The target is a DUF721 domain-containing protein from the Bacteroidota/Chlorobiota group: MIRKENMQSIGDALKQLVQSLGIEKQVEQYKIFDVWNEVVGPQVAKVAQPERIQNGVLIVAVNNAPWRSELTFRKRELLEKIHERTNSASITDIKFR

The starting design is a 93-residue helical minibinder: SVEEELQATRAELIELLRTKLIAAYKKFREAGAKVAAEGTEEAEEELEEAYIAKERLRHLVYKIMAAFPDIDEMSPAAQIVKLKELMVEVRAQ

Folding the sequences together gives this model.
Amino acid sequence: MIRKENMQSIGDALKQLVQSLGIEKQVEQYKIFDVWNEVVGPQVAKVAQPERIQNGVLIVAVNNAPWRSELTFRKRELLEKIHERTNSASITDIKFR
Amino acid sequence: SVEEELQATRAELIELLRTKLIAAYKKFREAGAKVAAEGTEEAEEELEEAYIAKERLRHLVYKIMAAFPDIDEMSPAAQIVKLKELMVEVRAQ
Repeated sequence: MIRKENMQSIGDALKQLVQSLGIEKQVEQYKIFDVWNEVVGPQVAKVAQPERIQNGVLIVAVNNAPWRSELTFRKRELLEKIHERTNSASITDIKFR
Repeated sequence: SVEEELQATRAELIELLRTKLIAAYKKFREAGAKVAAEGTEEAEEELEEAYIAKERLRHLVYKIMAAFPDIDEMSPAAQIVKLKELMVEVRAQ
């Protein structure tokens, strides 16, 4: 019995692709985008959304200055929730812009 | 055959993703070199745009990888449809 069934699952091929490009870890960091609304709650999610990740820093676009200030003040709390929900410490900081 | 079309569609998606990722990283590297050579605000904006495009593509790759277990359990015909939909989304990046 040959391992032909492994040949062409899309998941295996994608994993090999991201590994060959050396970006597997960086791709996996985007789990935070899936869980963001849960981390901050629906009220905050309306005004603040993650935009990108840069060198372990989560860049969050915030649509008004009062919330930007409030979220910056709560940065440590938000980081702890992110680590818990993603089971990862790879996001080390948040920048609100 | 459906099986042959599925294998071809899988390969096509992977090659599309490979091409897009390589091009995005090349653009990002070239924009970085332009900033180093010119140092203009215009060059910095180009670098920012290239970085954002590269990251959007990595995010899309993550989303496809996260959806993979469900896709593999579909019928071969349904997988083909889904993979083609993903290729449209990848091409839009």

The target offers a hydrophobic stretch formed by Ile10, Leu14, Leu17, Val18, Leu21, Ile23 and Val27, which the binder covers mainly with helices 1 and 2. Helix 2 also reaches a more polar patch, comprising target Tyr30 and the strand from Glu51 to Gln54. Every gain, loss or tie below is a computational estimate, and the structures too are calculated rather than measured.

All swaps are in the binder. Each mutant is compared with the parent, the best design up to that point.

## Mutant 1: E48P and D72E

Both swaps lie in helix 2, where Glu48 has no stable contact and Asp72 only grazes target Ser9 and Ile10. The mutant scores below the parent and is dropped. No reliable bound structure emerges; proline may disrupt the helix, but the two effects cannot be separated.

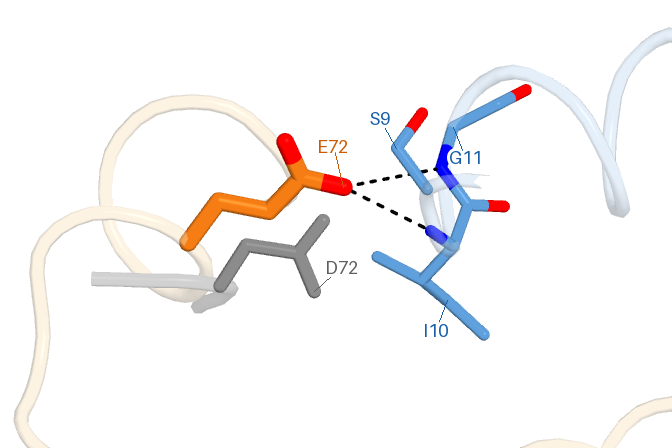
D72E beside target Ser9, Ile10 and Gly11, with the old side chain gray, the new one orange and target residues blue. Throughout, dashed lines are the polar contacts of just the one model drawn; the text follows the consensus of the predictions, so the two can differ.

## Mutant 2: Y51Q

Tyr51, in helix 2, lies against target Arg52 and Gln54 and hydrogen-bonds to the Ile53 backbone. With glutamine here, the design is a far better predicted binder and becomes the parent. Binder Gln51 touches only target Gln54, forming a hydrogen bond. A slimmer polar side chain probably fits beside the strand more easily than a ring.

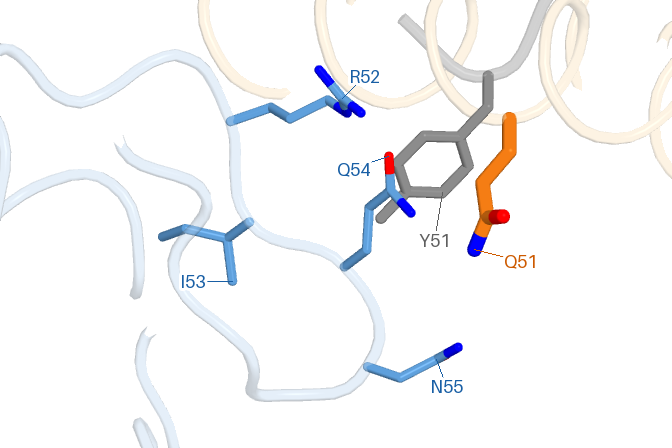
Y51Q beside target Arg52, Ile53 and Gln54.

## Mutant 3: F28E and R58L

Phe28 in helix 1 has no lasting contact, while Arg58 in helix 2 rests on target Gln26 and Val27. The pair is predicted to improve binding and is kept. Binder Glu28 finds no steady partner, and Leu58 brushes target Ile23, Gln26, Val27 and Tyr30. Leucine may suit these largely nonpolar neighbours, though either swap could be responsible.

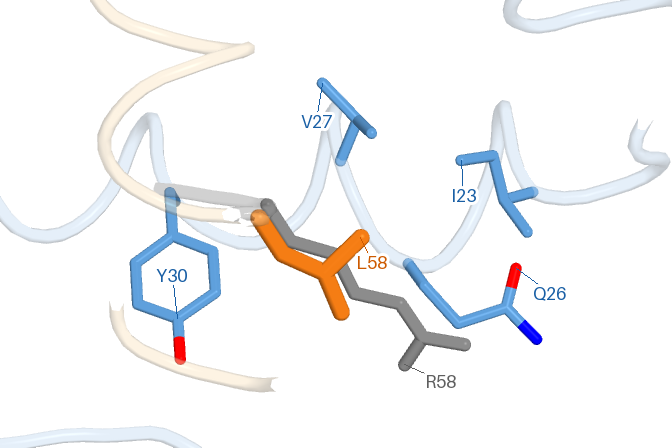
R58L among target Ile23, Gln26, Val27 and Tyr30.

## Mutant 4: R10E and E55R

Arg10 in helix 1 hydrogen-bonds to the target's Gln8 backbone and touches Ser9. Glu55 in helix 2 hydrogen-bonds to target Tyr30 and touches Ile53. The double charge reversal is far inferior by the score, so the parent stands. Binder Glu10 gains a salt bridge to target Arg3, but Arg55 sits near target Arg52, and several packing contacts disappear. Repulsion between these arginines plausibly contributes.

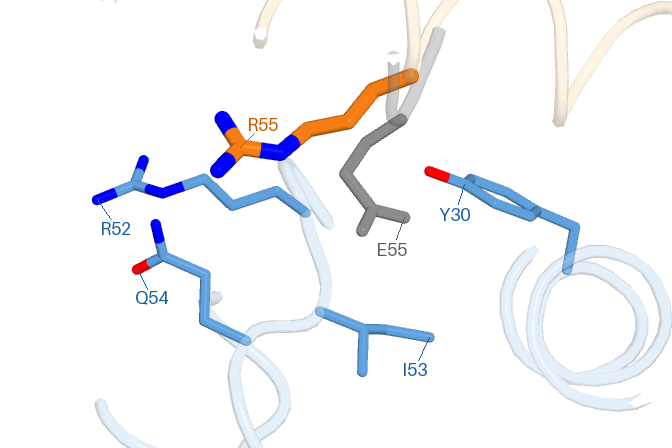
E55R beside target Tyr30 and Arg52.

## Mutant 5: R10I and F68A

Binder Arg10 contacts target Gln8 and Ser9, and Phe68 in helix 2 leans on target Gly11 and Lys15. This mutant scores above the parent and replaces it. Binder Ile10 meets target Ile10, Ala68 makes only light contact, and binder Gln7 takes over the hydrogen bond to the Gln8 backbone. The gain could reflect the hydrophobic pairing, reduced bulk at 68, or both.

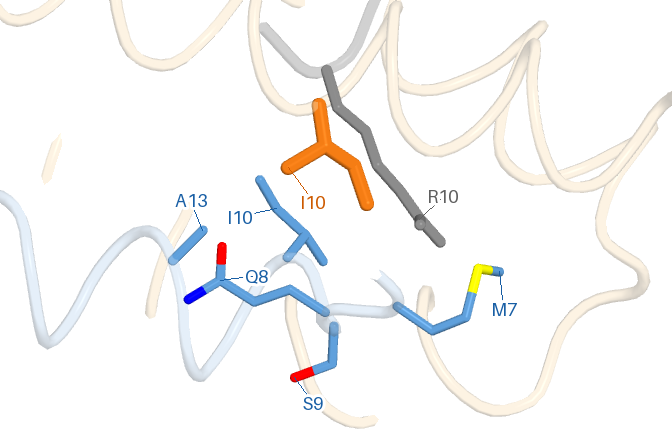
R10I beside target Gln8, Ser9 and Ile10.

## Mutant 6: E55L

Binder Glu55 now forms a salt bridge with target Arg52, and its backbone hydrogen-bonds to target Tyr30. Leucine is predicted to impair binding greatly and is rejected. The backbone bond survives, but the salt bridge goes, along with nearby packing. A purely hydrocarbon side chain seems ill suited to this polar patch.

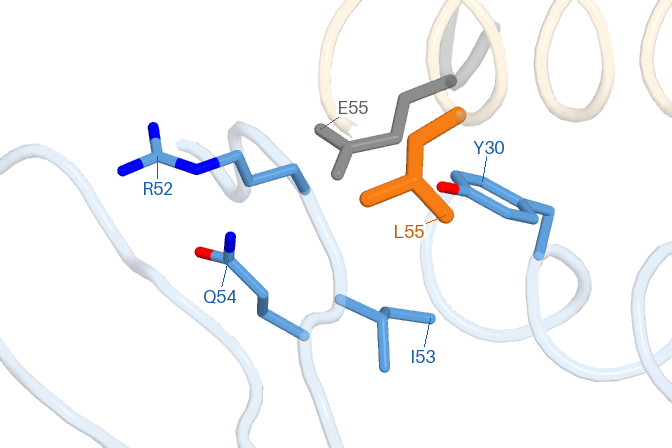
E55L beside target Tyr30 and Arg52.

## Mutant 7: E55Y and H59L

Binder Glu55 links target Tyr30 and Arg52, while His59, a turn further along, lies against target Tyr30 and Phe33. The result is a poorer predicted binder, and neither swap is kept. Leu59 retains the histidine's packing, whereas Tyr55 spreads over the target strand without the glutamate's bonds. Their loss is a possible cause, though the swap at 59 may share the cost.

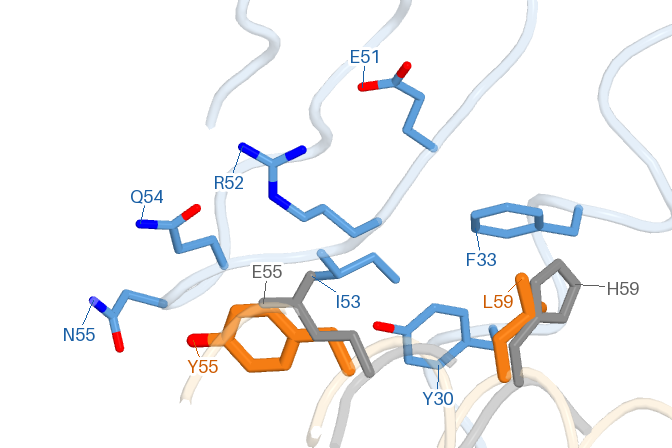
E55Y and H59L with target Tyr30, Phe33 and Arg52 to Gln54.

## Mutant 8: E48V

In the current parent, binder Glu48 also forms a salt bridge with target Arg52. The valine mutant is inferior by the score and is set aside. Val48 makes no persistent contact, and binder Glu55 loses its own bridge, suggesting that charge pairing with the strand matters.

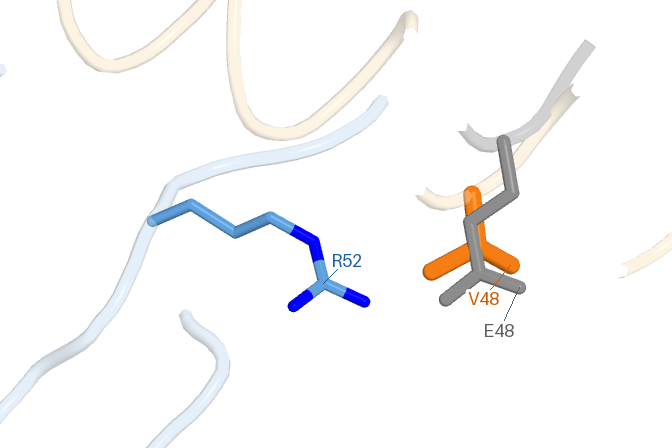
E48V near target Arg52.

## Mutant 9: L21Y

Binder Leu21, in helix 1, nestles against target Leu21 and Ile23. Tyrosine scores about level with it, leaving the parent in place. The ring keeps both partners, although binder Tyr25 loses target Ile23. There appears to be room for extra bulk but no reward.

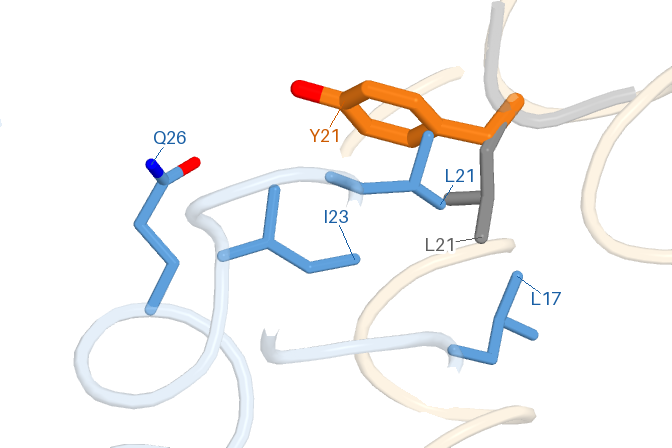
L21Y beside target Leu21 and Ile23.

## Mutant 10: E55Q and D72Y

Binder Glu55 holds target Tyr30 and Arg52, and Asp72 now hydrogen-bonds to the backbone of target Ile10. The mutant scores far below the parent and is discarded. Gln55 trades its predecessor's bonds for one to the target's Ile53 backbone, while Tyr72 merely rests on target Ser9. Removing either acid could account for the drop.

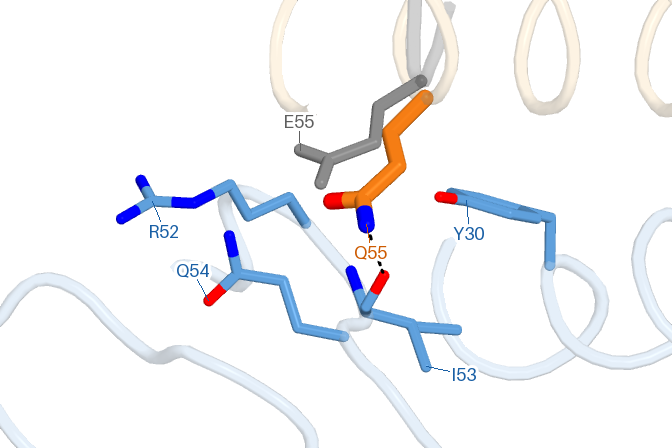
E55Q beside target Tyr30, Arg52, Ile53 and Gln54.

## Mutant 11: E48Q

This swap keeps the approximate shape of binder Glu48, a partner of target Arg52, but neutralizes it. It is predicted to impair binding, so glutamate stays. Gln48 hardly reaches the arginine. Together with the valine result, this points to charge as the useful property.

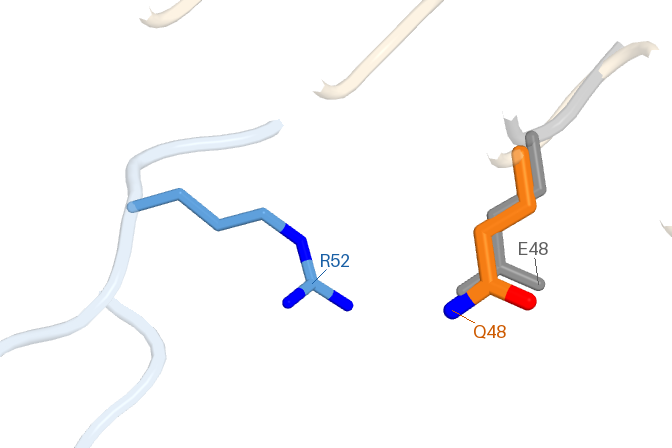
E48Q near target Arg52.

## Mutant 12: I10L and L21F

Binder Ile10 touches target Ile10, and binder Leu21 touches target Leu21 and Ile23. Predicted binding is essentially unchanged, and the parent is retained. Both replacements keep those partners, with Leu10 adding target Ala13. Hydrophobic character seems to count more than exact shape here.

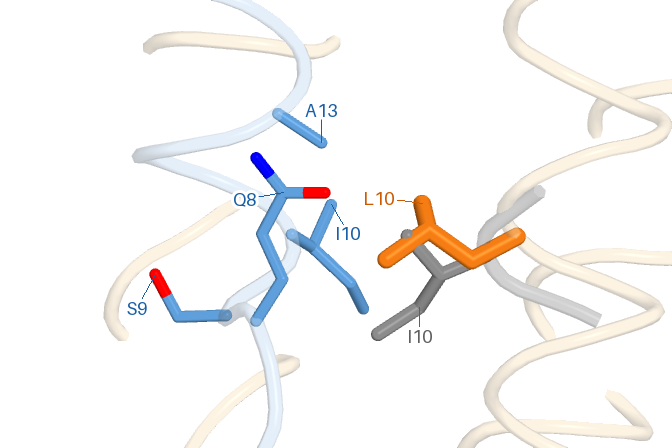
I10L beside target Ile10 and Ala13.

## Mutant 13: L58N

Binder Leu58 now sits against target Ile23, Gln26 and Tyr30. Asparagine scores about the same and is not adopted. It contacts target Val27 instead, implying that position 58 need not be hydrophobic.

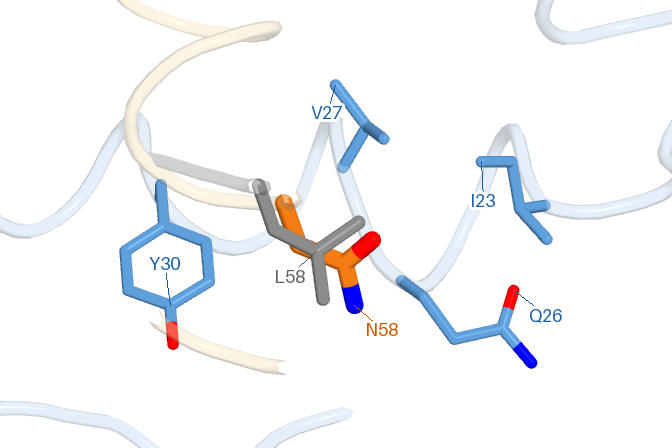
L58N among target Ile23, Gln26, Val27 and Tyr30.

## Mutant 14: Q7T and M65D

Gln7 in helix 1 touches target Met7 and bonds to the Gln8 backbone; Met65 in helix 2 covers target Leu14 and Val18. The mutant roughly ties with the parent, which stays. Thr7 only skims target Met7, while Asp65 keeps Leu14 and forms a salt bridge with target Lys15. That bridge may offset the lost contacts.

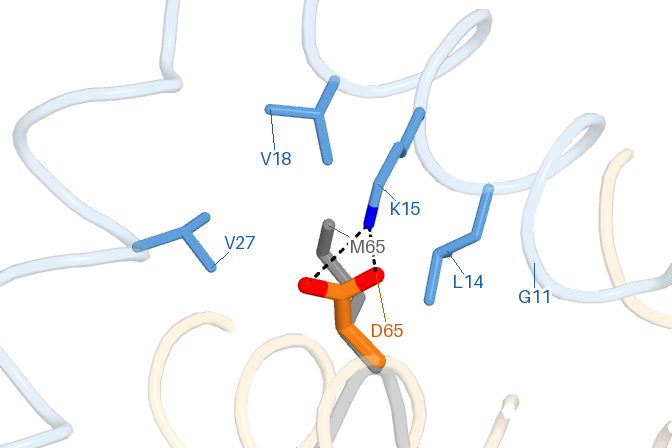
M65D beside target Leu14, Lys15 and Val18.

## Mutant 15: E3L and E55S

Glu3, early in helix 1, touches target Met7, and binder Glu55 engages target Tyr30 and Arg52. The mutant is superior by the score and becomes the parent. Leu3 contacts target Ile2 and Met7, and Ser55 hydrogen-bonds to target Tyr30 and the Ile53 backbone. Binder Glu28 gains a hydrogen bond to target Gln54, and Glu48 bridges to target Arg97, despite nearing the like-charged Glu51. A small hydroxyl may let helix 2 settle against the strand, but the added packing at 3 could also explain the gain.

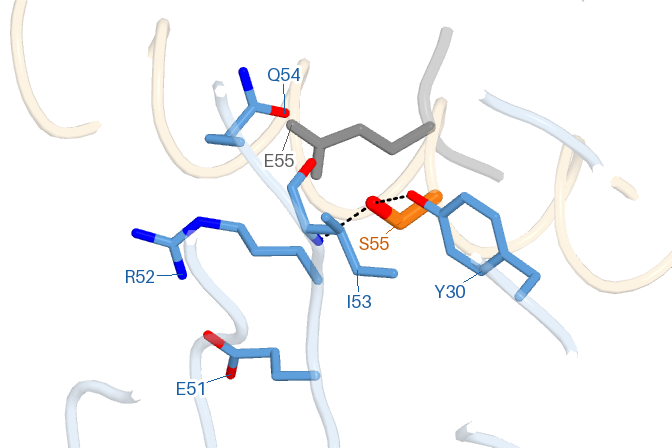
E55S beside target Tyr30, Arg52 and Ile53.

## Mutant 16: E28K

Binder Glu28 hydrogen-bonds to target Gln54. Reversing its charge makes little difference to predicted binding, and the parent remains. Lys28 scarcely contacts the glutamine, so that bond probably contributes little.

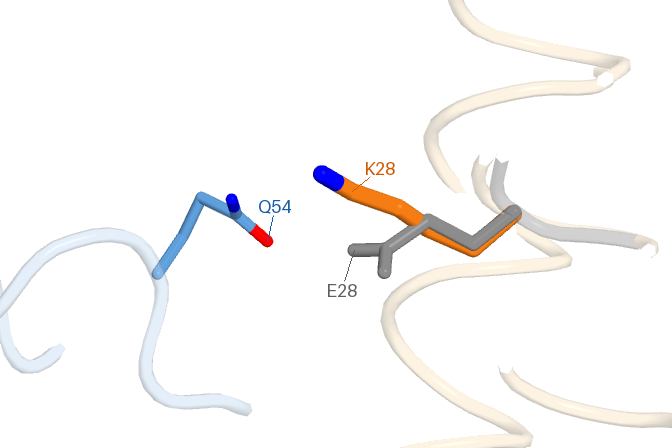
E28K near target Gln54.

## Mutant 17: H59K

Binder His59 lies against target Tyr30 and Phe33 and now hydrogen-bonds to Asp34. Lysine gives a poorer predicted binder and is not kept. It still touches both rings but, despite its positive charge, loses target Asp34. Histidine's compact ring may be better shaped to combine packing with hydrogen bonding.

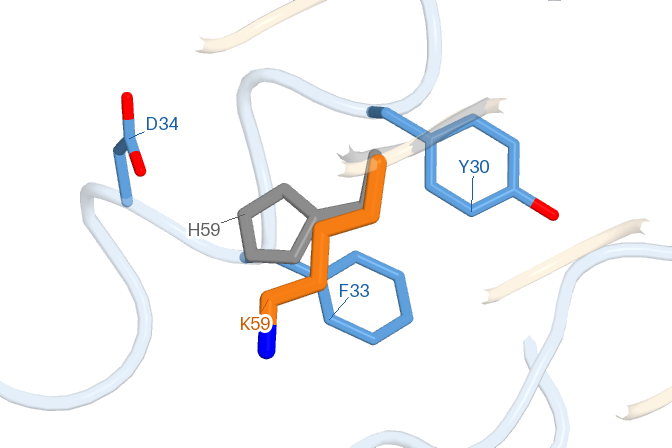
H59K beside target Tyr30, Phe33 and Asp34.

## What the target wants

The best design is mutant 15, a far better predicted binder than the start. It carries E3L, R10I, F28E, Y51Q, E55S, R58L and F68A: SVLEELQATIAELIELLRTKLIAAYKKEREAGAKVAAEGTEEAEEELEEAQIAKSRLLHLVYKIMAAAPDIDEMSPAAQIVKLKELMVEVRAQ

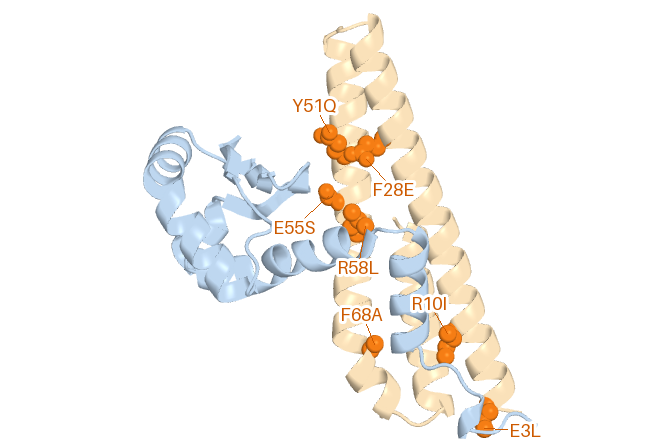
The final complex, with the target pale blue, the binder pale orange and side chains that differ from the start as orange spheres.

The predictions favor a nonpolar face against the target's N-terminal region and hydrophobic helices. In the model, binder Leu3, Ile10, Ile14, Leu17, Leu21, Val61, Tyr62, Ile64 and Met65 supply much of it. Positions 10 and 21 accept other hydrophobic shapes, and 28 and 58 tolerate quite different chemistry.

Around the polar patch, the predictions are more selective. They favor an acid at binder position 48 for target Arg52 and Arg97, glutamine over tyrosine at 51, and histidine over lysine at 59. Position 55 fares best with glutamate or, alongside Leu3, serine. They argue against removing the charge at 48 or placing leucine at 55. Arginine, tyrosine and glutamine at 55 also look unfavorable, although each appears only together with a second swap.